# Fitting a nanobody to a YbjN domain protein

A tryptophan on one helix of the target, a YbjN domain-containing protein from Alphaproteobacteria, touches all three binding loops (CDRs) of the starting nanobody, as well as its framework. Every structure and outcome here is predicted, with no affinity measurement behind it.

Target: MSRFHDRTPTEPSWLENPISLVEEYCIDQDWQVERPNDNELWGEILGNWGGYRLWVIFHEDTEFLQFNAYLNLKIPTRFTNTVAQTITLINERIWIGHFEIWGEESTPVFRLVMPMRGAELSDEQVDDIFASLYQECERFYPCFQWVIWGGKSPADAIAAAMVDTEGEA

Starting nanobody: EVQLVESGGGLVQAGGSLRLSCVASGIILDLNNMAWYRQPPGNERDWVATISFRPTLYADSVKGRFTVSRDNAKNTLYLQMNSLEPEDTATYYCWDNERDIWGQGTLVTVSS

The predicted pose of the binder on its target:
């Protein structure tokens, strides 16, 4: 009998709900947050371009922690394909997480999902996740502006954003 | 219903200045992610400038000459146009990204 068949799931694999740690982090940053239940957190991070709506959810069944940051920008239907092409190019340049289009609201979203089974979430992990989320949202927000307002091709929008972010603010 | 109404257009000599207004009615806007466009006679509608929370983006053709600003108390977006050239002659429109709505436009004519 293999070691994996001997395990009986009689108790959760996490010692503390990871949403509680994320909530503490957001409060320490003076971010506005709301926790409608044990497994969800809503918030807002104010960036240079505007507010990013934060949604963090812990999927109890699978023990995955999901971070979402919605950009405060709408993608008119006429730009959906061009933005999707731009997102493909953006994601080639992203170390962790990725952008996608949230179809229901026609909004770009940054998403990062991590497994929590057999692990504890640390303060350093939360800090690194939000630092990455903020940096990528700030760095690539202008790509969407260049496409939607400026009429740039996906490649030109990326090139413009890469020049603007060489300092890696 | 939400409406955007541009005003302030008119005839101005080359080198002159003009300030356009876009007043939003029907709701209070945060006046972010709003833009100015212009349509020269017989041509396509061109992007001019977009206002975000802090940065403002400008088309190369107007950078340094045009300035976008807002007055949230008056629910109004402004376009200050300086050093006007005959090539700036167009109907100017404001556009709200959130609702994908346009104003009716205001005509600017720059004489040489």

Residues are numbered sequentially along each chain, not by an antibody scheme. The tryptophan is target W149, and the site also includes a loop around N48 and W49 and a stretch from N72 to R78. Each trial changes the template, meaning the best nanobody so far.

## Trial 1: D100L

D100 in CDR3 forms a salt bridge with target R78. With leucine there, the modelled interaction gets much weaker. No reliable pose emerges, plausibly because a hydrocarbon side chain cannot pair with the arginine's charge.

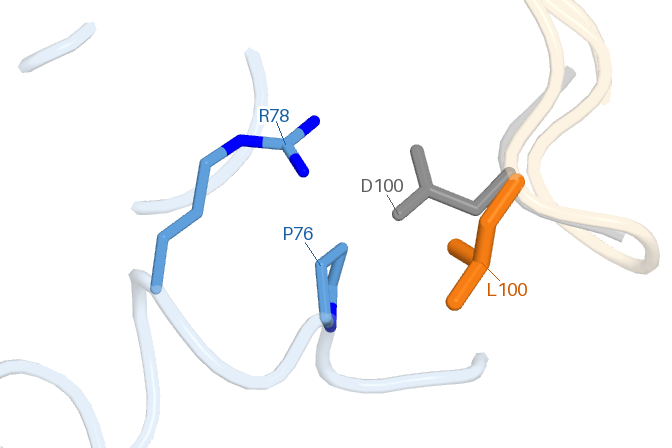
D100L overlaid on the template's pose near target P76 and R78, with the old side chain gray, the new one orange and target residues blue. Throughout, dashed lines are the polar contacts of just the one model drawn; the text follows the consensus of the predictions, so the two can differ.

## Trial 2: N33Y

In CDR1, N33 hydrogen bonds to target Y141 and the backbone of N72, and rests against W149. Tyrosine greatly weakens the modelled interaction and leaves the binder's placement uncertain. Its ring is probably too large for a space that suits a short amide.

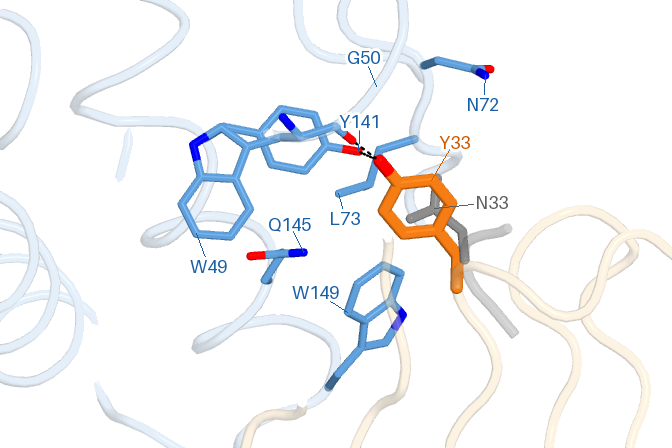
N33Y among target N72, Y141, Q145 and W149.

## Trial 3: T50I+P55G+W95Y

In CDR2, T50 touches and hydrogen bonds to target W149, while P55 lies against N48 and W49. W95 in CDR3 contacts target P76, I148 and W149. Together the changes make the modelled interaction much weaker, with no dependable pose. Lost packing or a looser loop could be responsible, but no single change can be blamed.

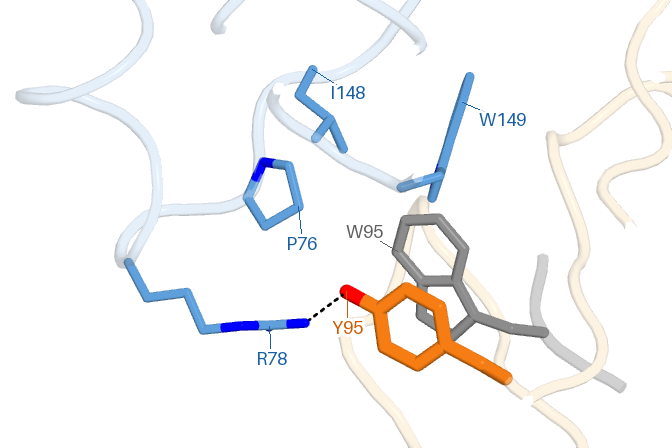
W95Y beside target P76, I148 and W149.

## Trial 4: R54L

R54 in CDR2 leans on target N48, and their backbones share a hydrogen bond. The modelled interaction weakens sharply with leucine, and the complex is no longer predicted reliably. Leucine could make the same backbone bond, so the loss may reflect arginine's charge or reach.

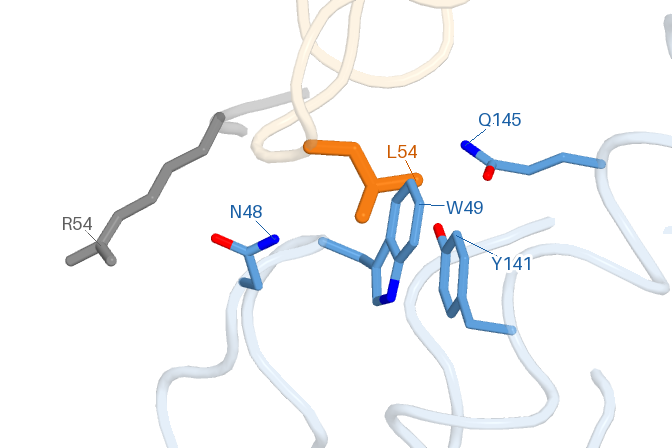
R54L overlaid on the template's pose near target N48 and W49.

## Trial 5: P55I

The ring of binder P55 sits against target N48 and W49. Isoleucine gives a weaker modelled interaction. It touches the same residues and binder R54 gains a hydrogen bond to N48, but the backbone bonds from F53 to target W49 and from R54 to N48 disappear. Branched isoleucine may shift CDR2 unfavorably.

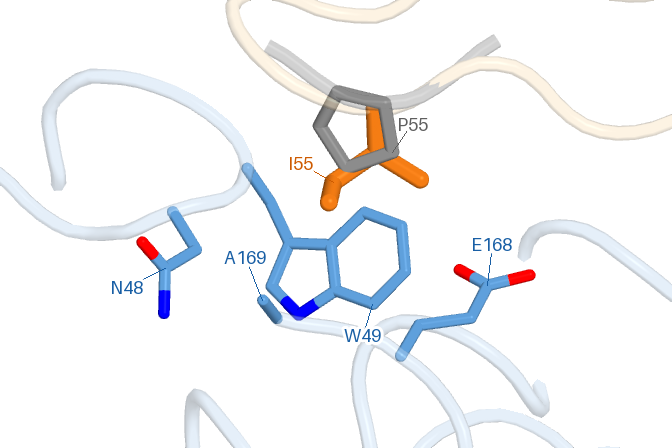
P55I near target N48, W49 and E168.

## Trial 6: F53Y

F53 in CDR2 lies across target L46, N48, W49 and G50, with a backbone hydrogen bond to W49. Adding a hydroxyl makes the modelled interaction stronger, and F53Y enters the template. Tyrosine keeps these contacts, while neighboring R54 gains a hydrogen bond to target N48. The hydroxyl has no evident partner, so the benefit may be indirect.

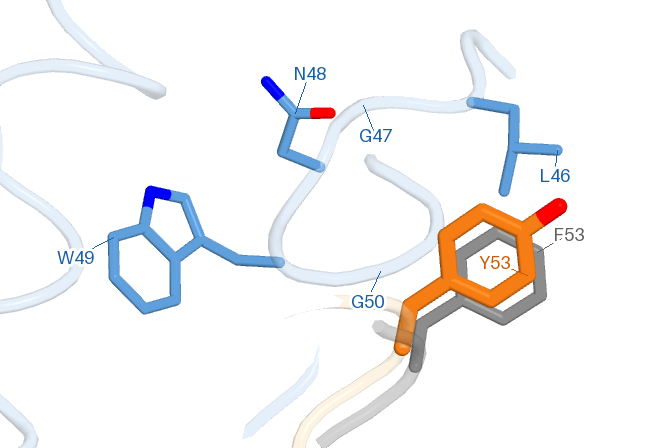
F53Y beside target residues L46 through G50.

## Trial 7: N33K

Lysine replaces binder N33, the amide that bonds to target N72 and Y141 beside W149. The result is a far weaker modelled interaction, without a trustworthy pose. Like tyrosine, lysine is probably too long to reproduce asparagine's hydrogen bonds.

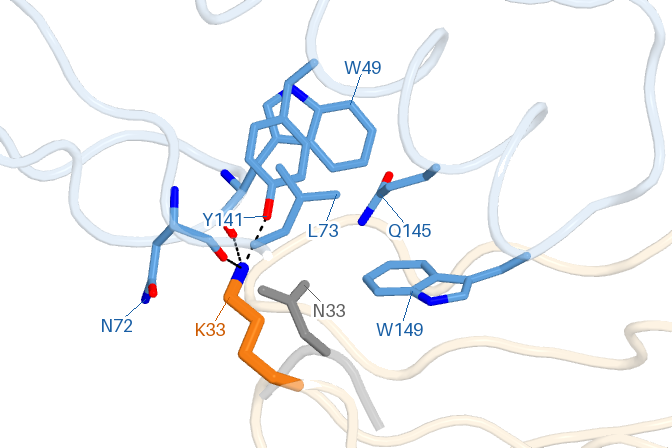
N33K among target N72, Y141 and W149.

## Trial 8: Y53F+N97V+E98D

Binder Y53 covers the target's W49 loop. In CDR3, N97 bonds to the backbone of target K74 and touches K74 and W149, while E98 also touches K74. The modelled interaction becomes much weaker, and the pose is uncertain. Since the starting design accommodates F53, suspicion falls on the CDR3 changes, though neither is isolated.

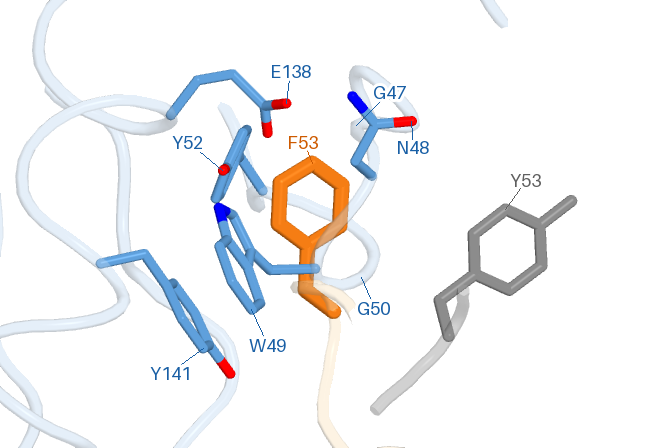
Y53F overlaid on the template's pose near target N48, W49 and G50.

## Trial 9: N97D

Here binder N97 changes alone, at its contact with target K74 and W149. Aspartate weakens the modelled interaction greatly, leaving no convincing arrangement of the chains. It matches asparagine in size but cannot donate a side-chain hydrogen bond, which the K74 backbone may require.

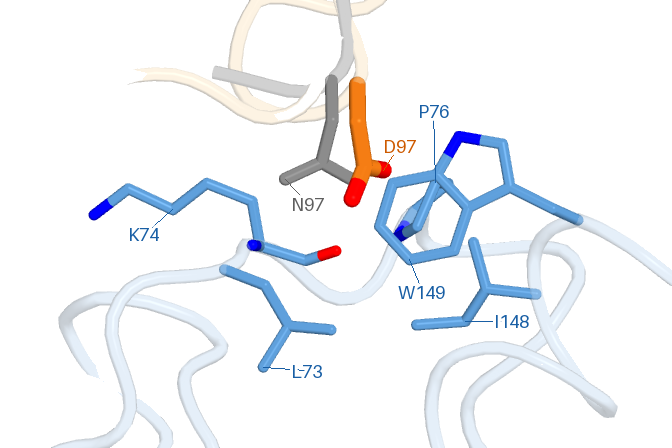
N97D overlaid on the template's pose near target K74 and W149.

## Trial 10: S52G

S52 in CDR2 touches target W49 and hydrogen bonds to Q145. Without its side chain, the modelled interaction is much weaker and the binder cannot be placed reliably. Loss of the hydroxyl and greater backbone freedom are both plausible causes.

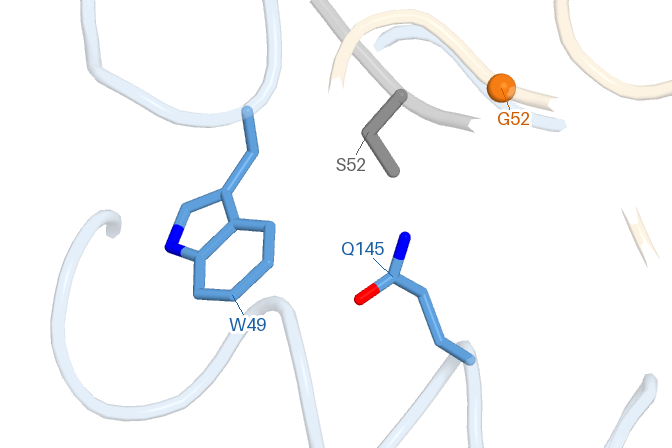
S52G beside target W49 and Q145.

## Trial 11: D100R

This change reverses the charge of binder D100, the salt-bridge partner of target R78. A much weaker modelled interaction follows, with no credible pose. Repulsion may contribute, but neutral leucine also fares badly, so the missing salt bridge is the simpler explanation.

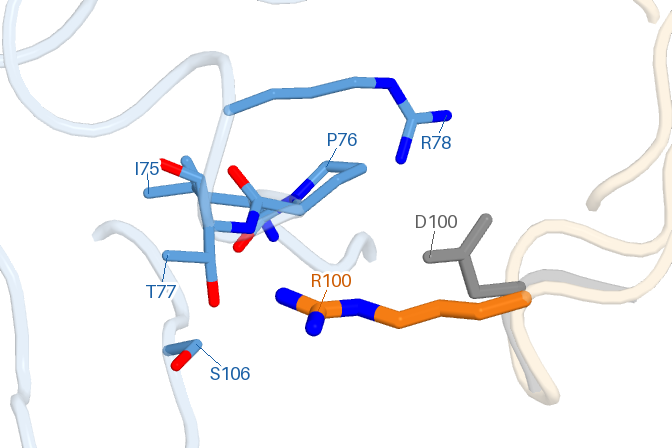
D100R overlaid on the template's pose near target P76, T77 and R78.

## Trial 12: N97A

Alanine removes the amide through which binder N97 bonds to the backbone of target K74. The modelled interaction gets far weaker, and its geometry is unresolved. Taken with N97D, this suggests that the amide itself matters.

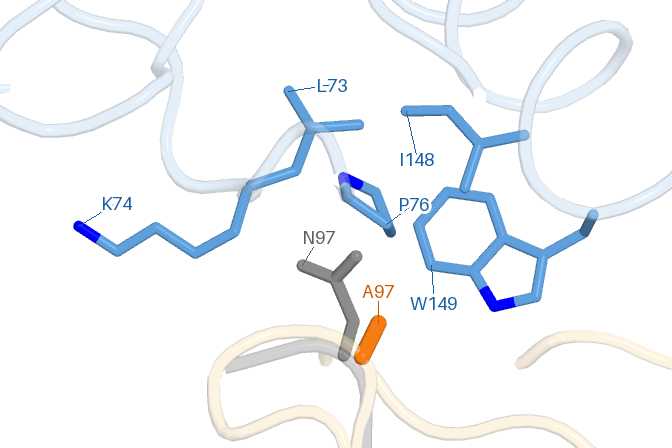
N97A overlaid on the template's pose near target K74, P76 and W149.

## Trial 13: P55K

In the current template, P55 touches target N48, W49 and E168. Lysine strengthens the modelled interaction and is carried forward alongside Y53. It still meets N48 and W49, although binder S52 loses contact with W49, Y53 loses its backbone bond, and R54 stops resting on N48. These contacts do not explain the gain. Attraction to acidic E168, which isoleucine cannot offer, is one possibility.

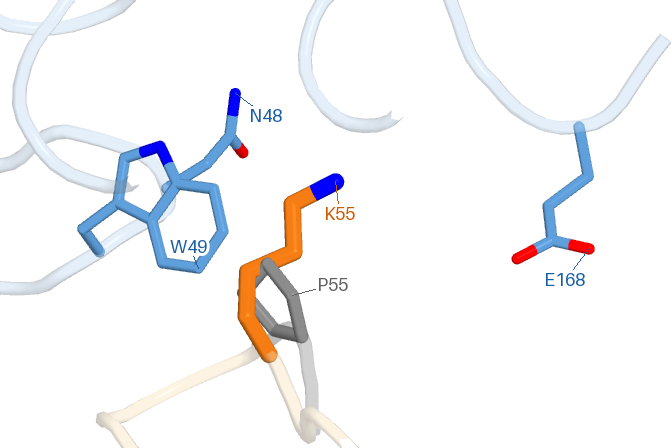
P55K near target N48, W49 and E168.

## Trial 14: T50R

Binder T50 sits against target W149. With arginine in its place, the modelled interaction weakens greatly and no clear pose remains. There is probably too little room beside the tryptophan for a long, charged side chain.

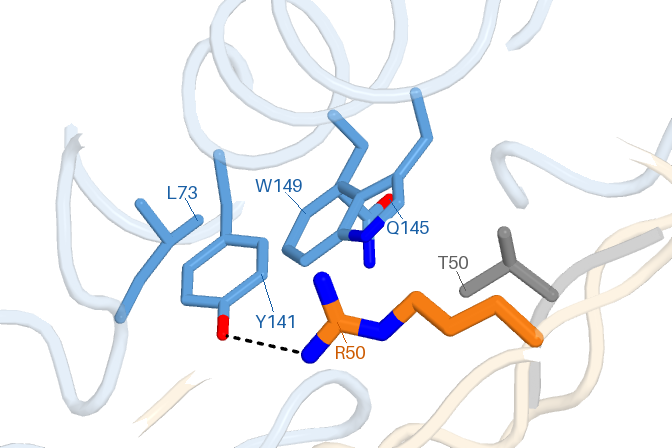
T50R among target Y141, Q145 and W149.

## Trial 15: R54K

Binder R54 now holds target N48 through a backbone hydrogen bond. Lysine leaves the modelled interaction essentially unchanged, so the template keeps arginine. The bond persists, and the contrast with leucine suggests that either long, positive side chain serves here.

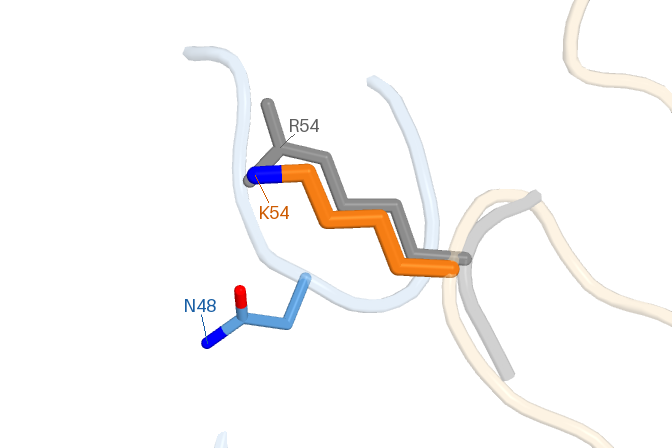
R54K beside target N48.

## Trial 16: T50G+Y53F+L57M

All three positions lie in CDR2: T50 touches target W149, Y53 covers the W49 loop, and L57 meets target W49, Q145 and W146. The modelled interaction gets much stronger, and this variant becomes the template.

G50 only grazes W149, but M57 reaches it while keeping leucine's partners, and F53 adds target G47. Elsewhere in the binder, A35 now meets W149, S52 regains W49 and N33 bonds to Q145. N33 and N97 lose contact with W149, and N97 no longer packs against K74. Removing threonine's bulk may let the tryptophan settle against A35 and flexible M57, but the credit belongs to the combination.

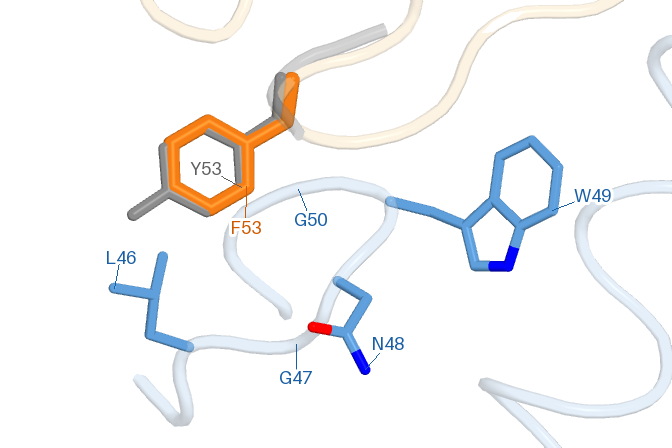
Y53F beside target residues L46 through G50.

## Trial 17: S52W

Tryptophan replaces binder S52, which touches target W49 and bonds to Q145. This makes the modelled interaction much weaker. W52 contacts target W49, Y141, Q145 and W149 and bonds to the W49 backbone, and binder Y37, N97 and E98 also gain contacts. However, serine's bond to Q145 is gone, as are the bonds from N33 to Y141 and R54 to N48, and framework W47 leaves target G150. The large ring probably disrupts a polar network worth more than the added packing.

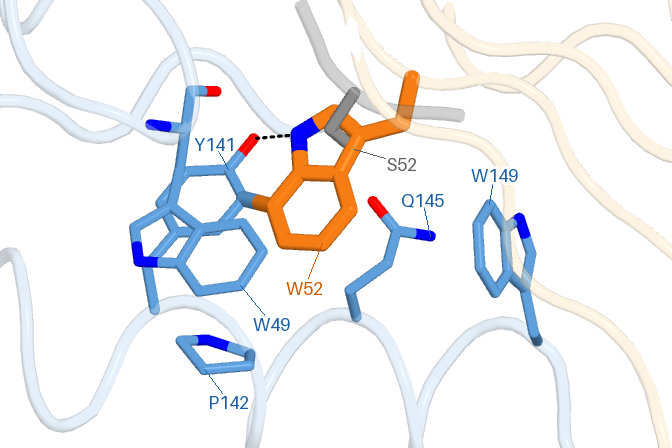
S52W among target W49, Y141, Q145 and W149.

## What the target wants from a binder

The best design comes from trial 16. It differs from the start by T50G+P55K+L57M, position 53 having returned to phenylalanine. Its modelled interaction is much stronger than the starting one, and its interface is predicted with confidence.

Final nanobody: EVQLVESGGGLVQAGGSLRLSCVASGIILDLNNMAWYRQPPGNERDWVAGISFRKTMYADSVKGRFTVSRDNAKNTLYLQMNSLEPEDTATYYCWDNERDIWGQGTLVTVSS

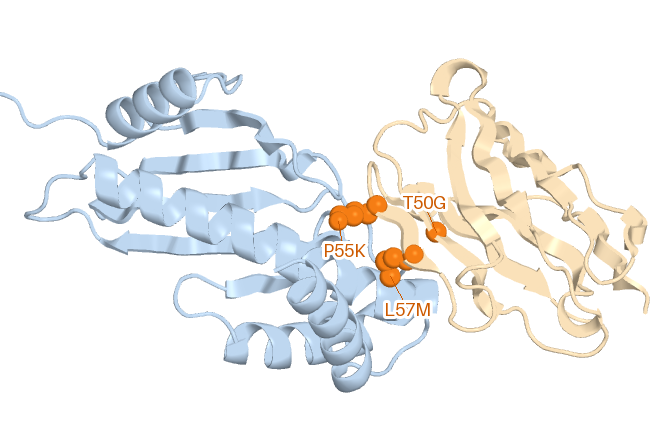
The final complex, with the target pale blue, the binder pale orange and side chains that differ from the start as orange spheres.

The predictions favor a largely nonpolar cradle for target W149, formed by binder A35, W47, M57 and W95. Position 50 appears best kept small, although glycine is tested only in combination. Against the target's W49 loop, they favor an aromatic ring at binder position 53, arginine or lysine at 54, and lysine at 55, which forms a salt bridge with target E168 in the final model.

Around this packing, the predictions favor short polar side chains with specific partners: binder N33 for target Y141 and Q145, S52 for Q145, N97 for the K74 backbone, and D100 for R78. They argue against bulky residues at 33, 50 and 52, leucine at 54, isoleucine at 55, and removal of the hydroxyl at 52, the amide at 97 or the negative charge at 100.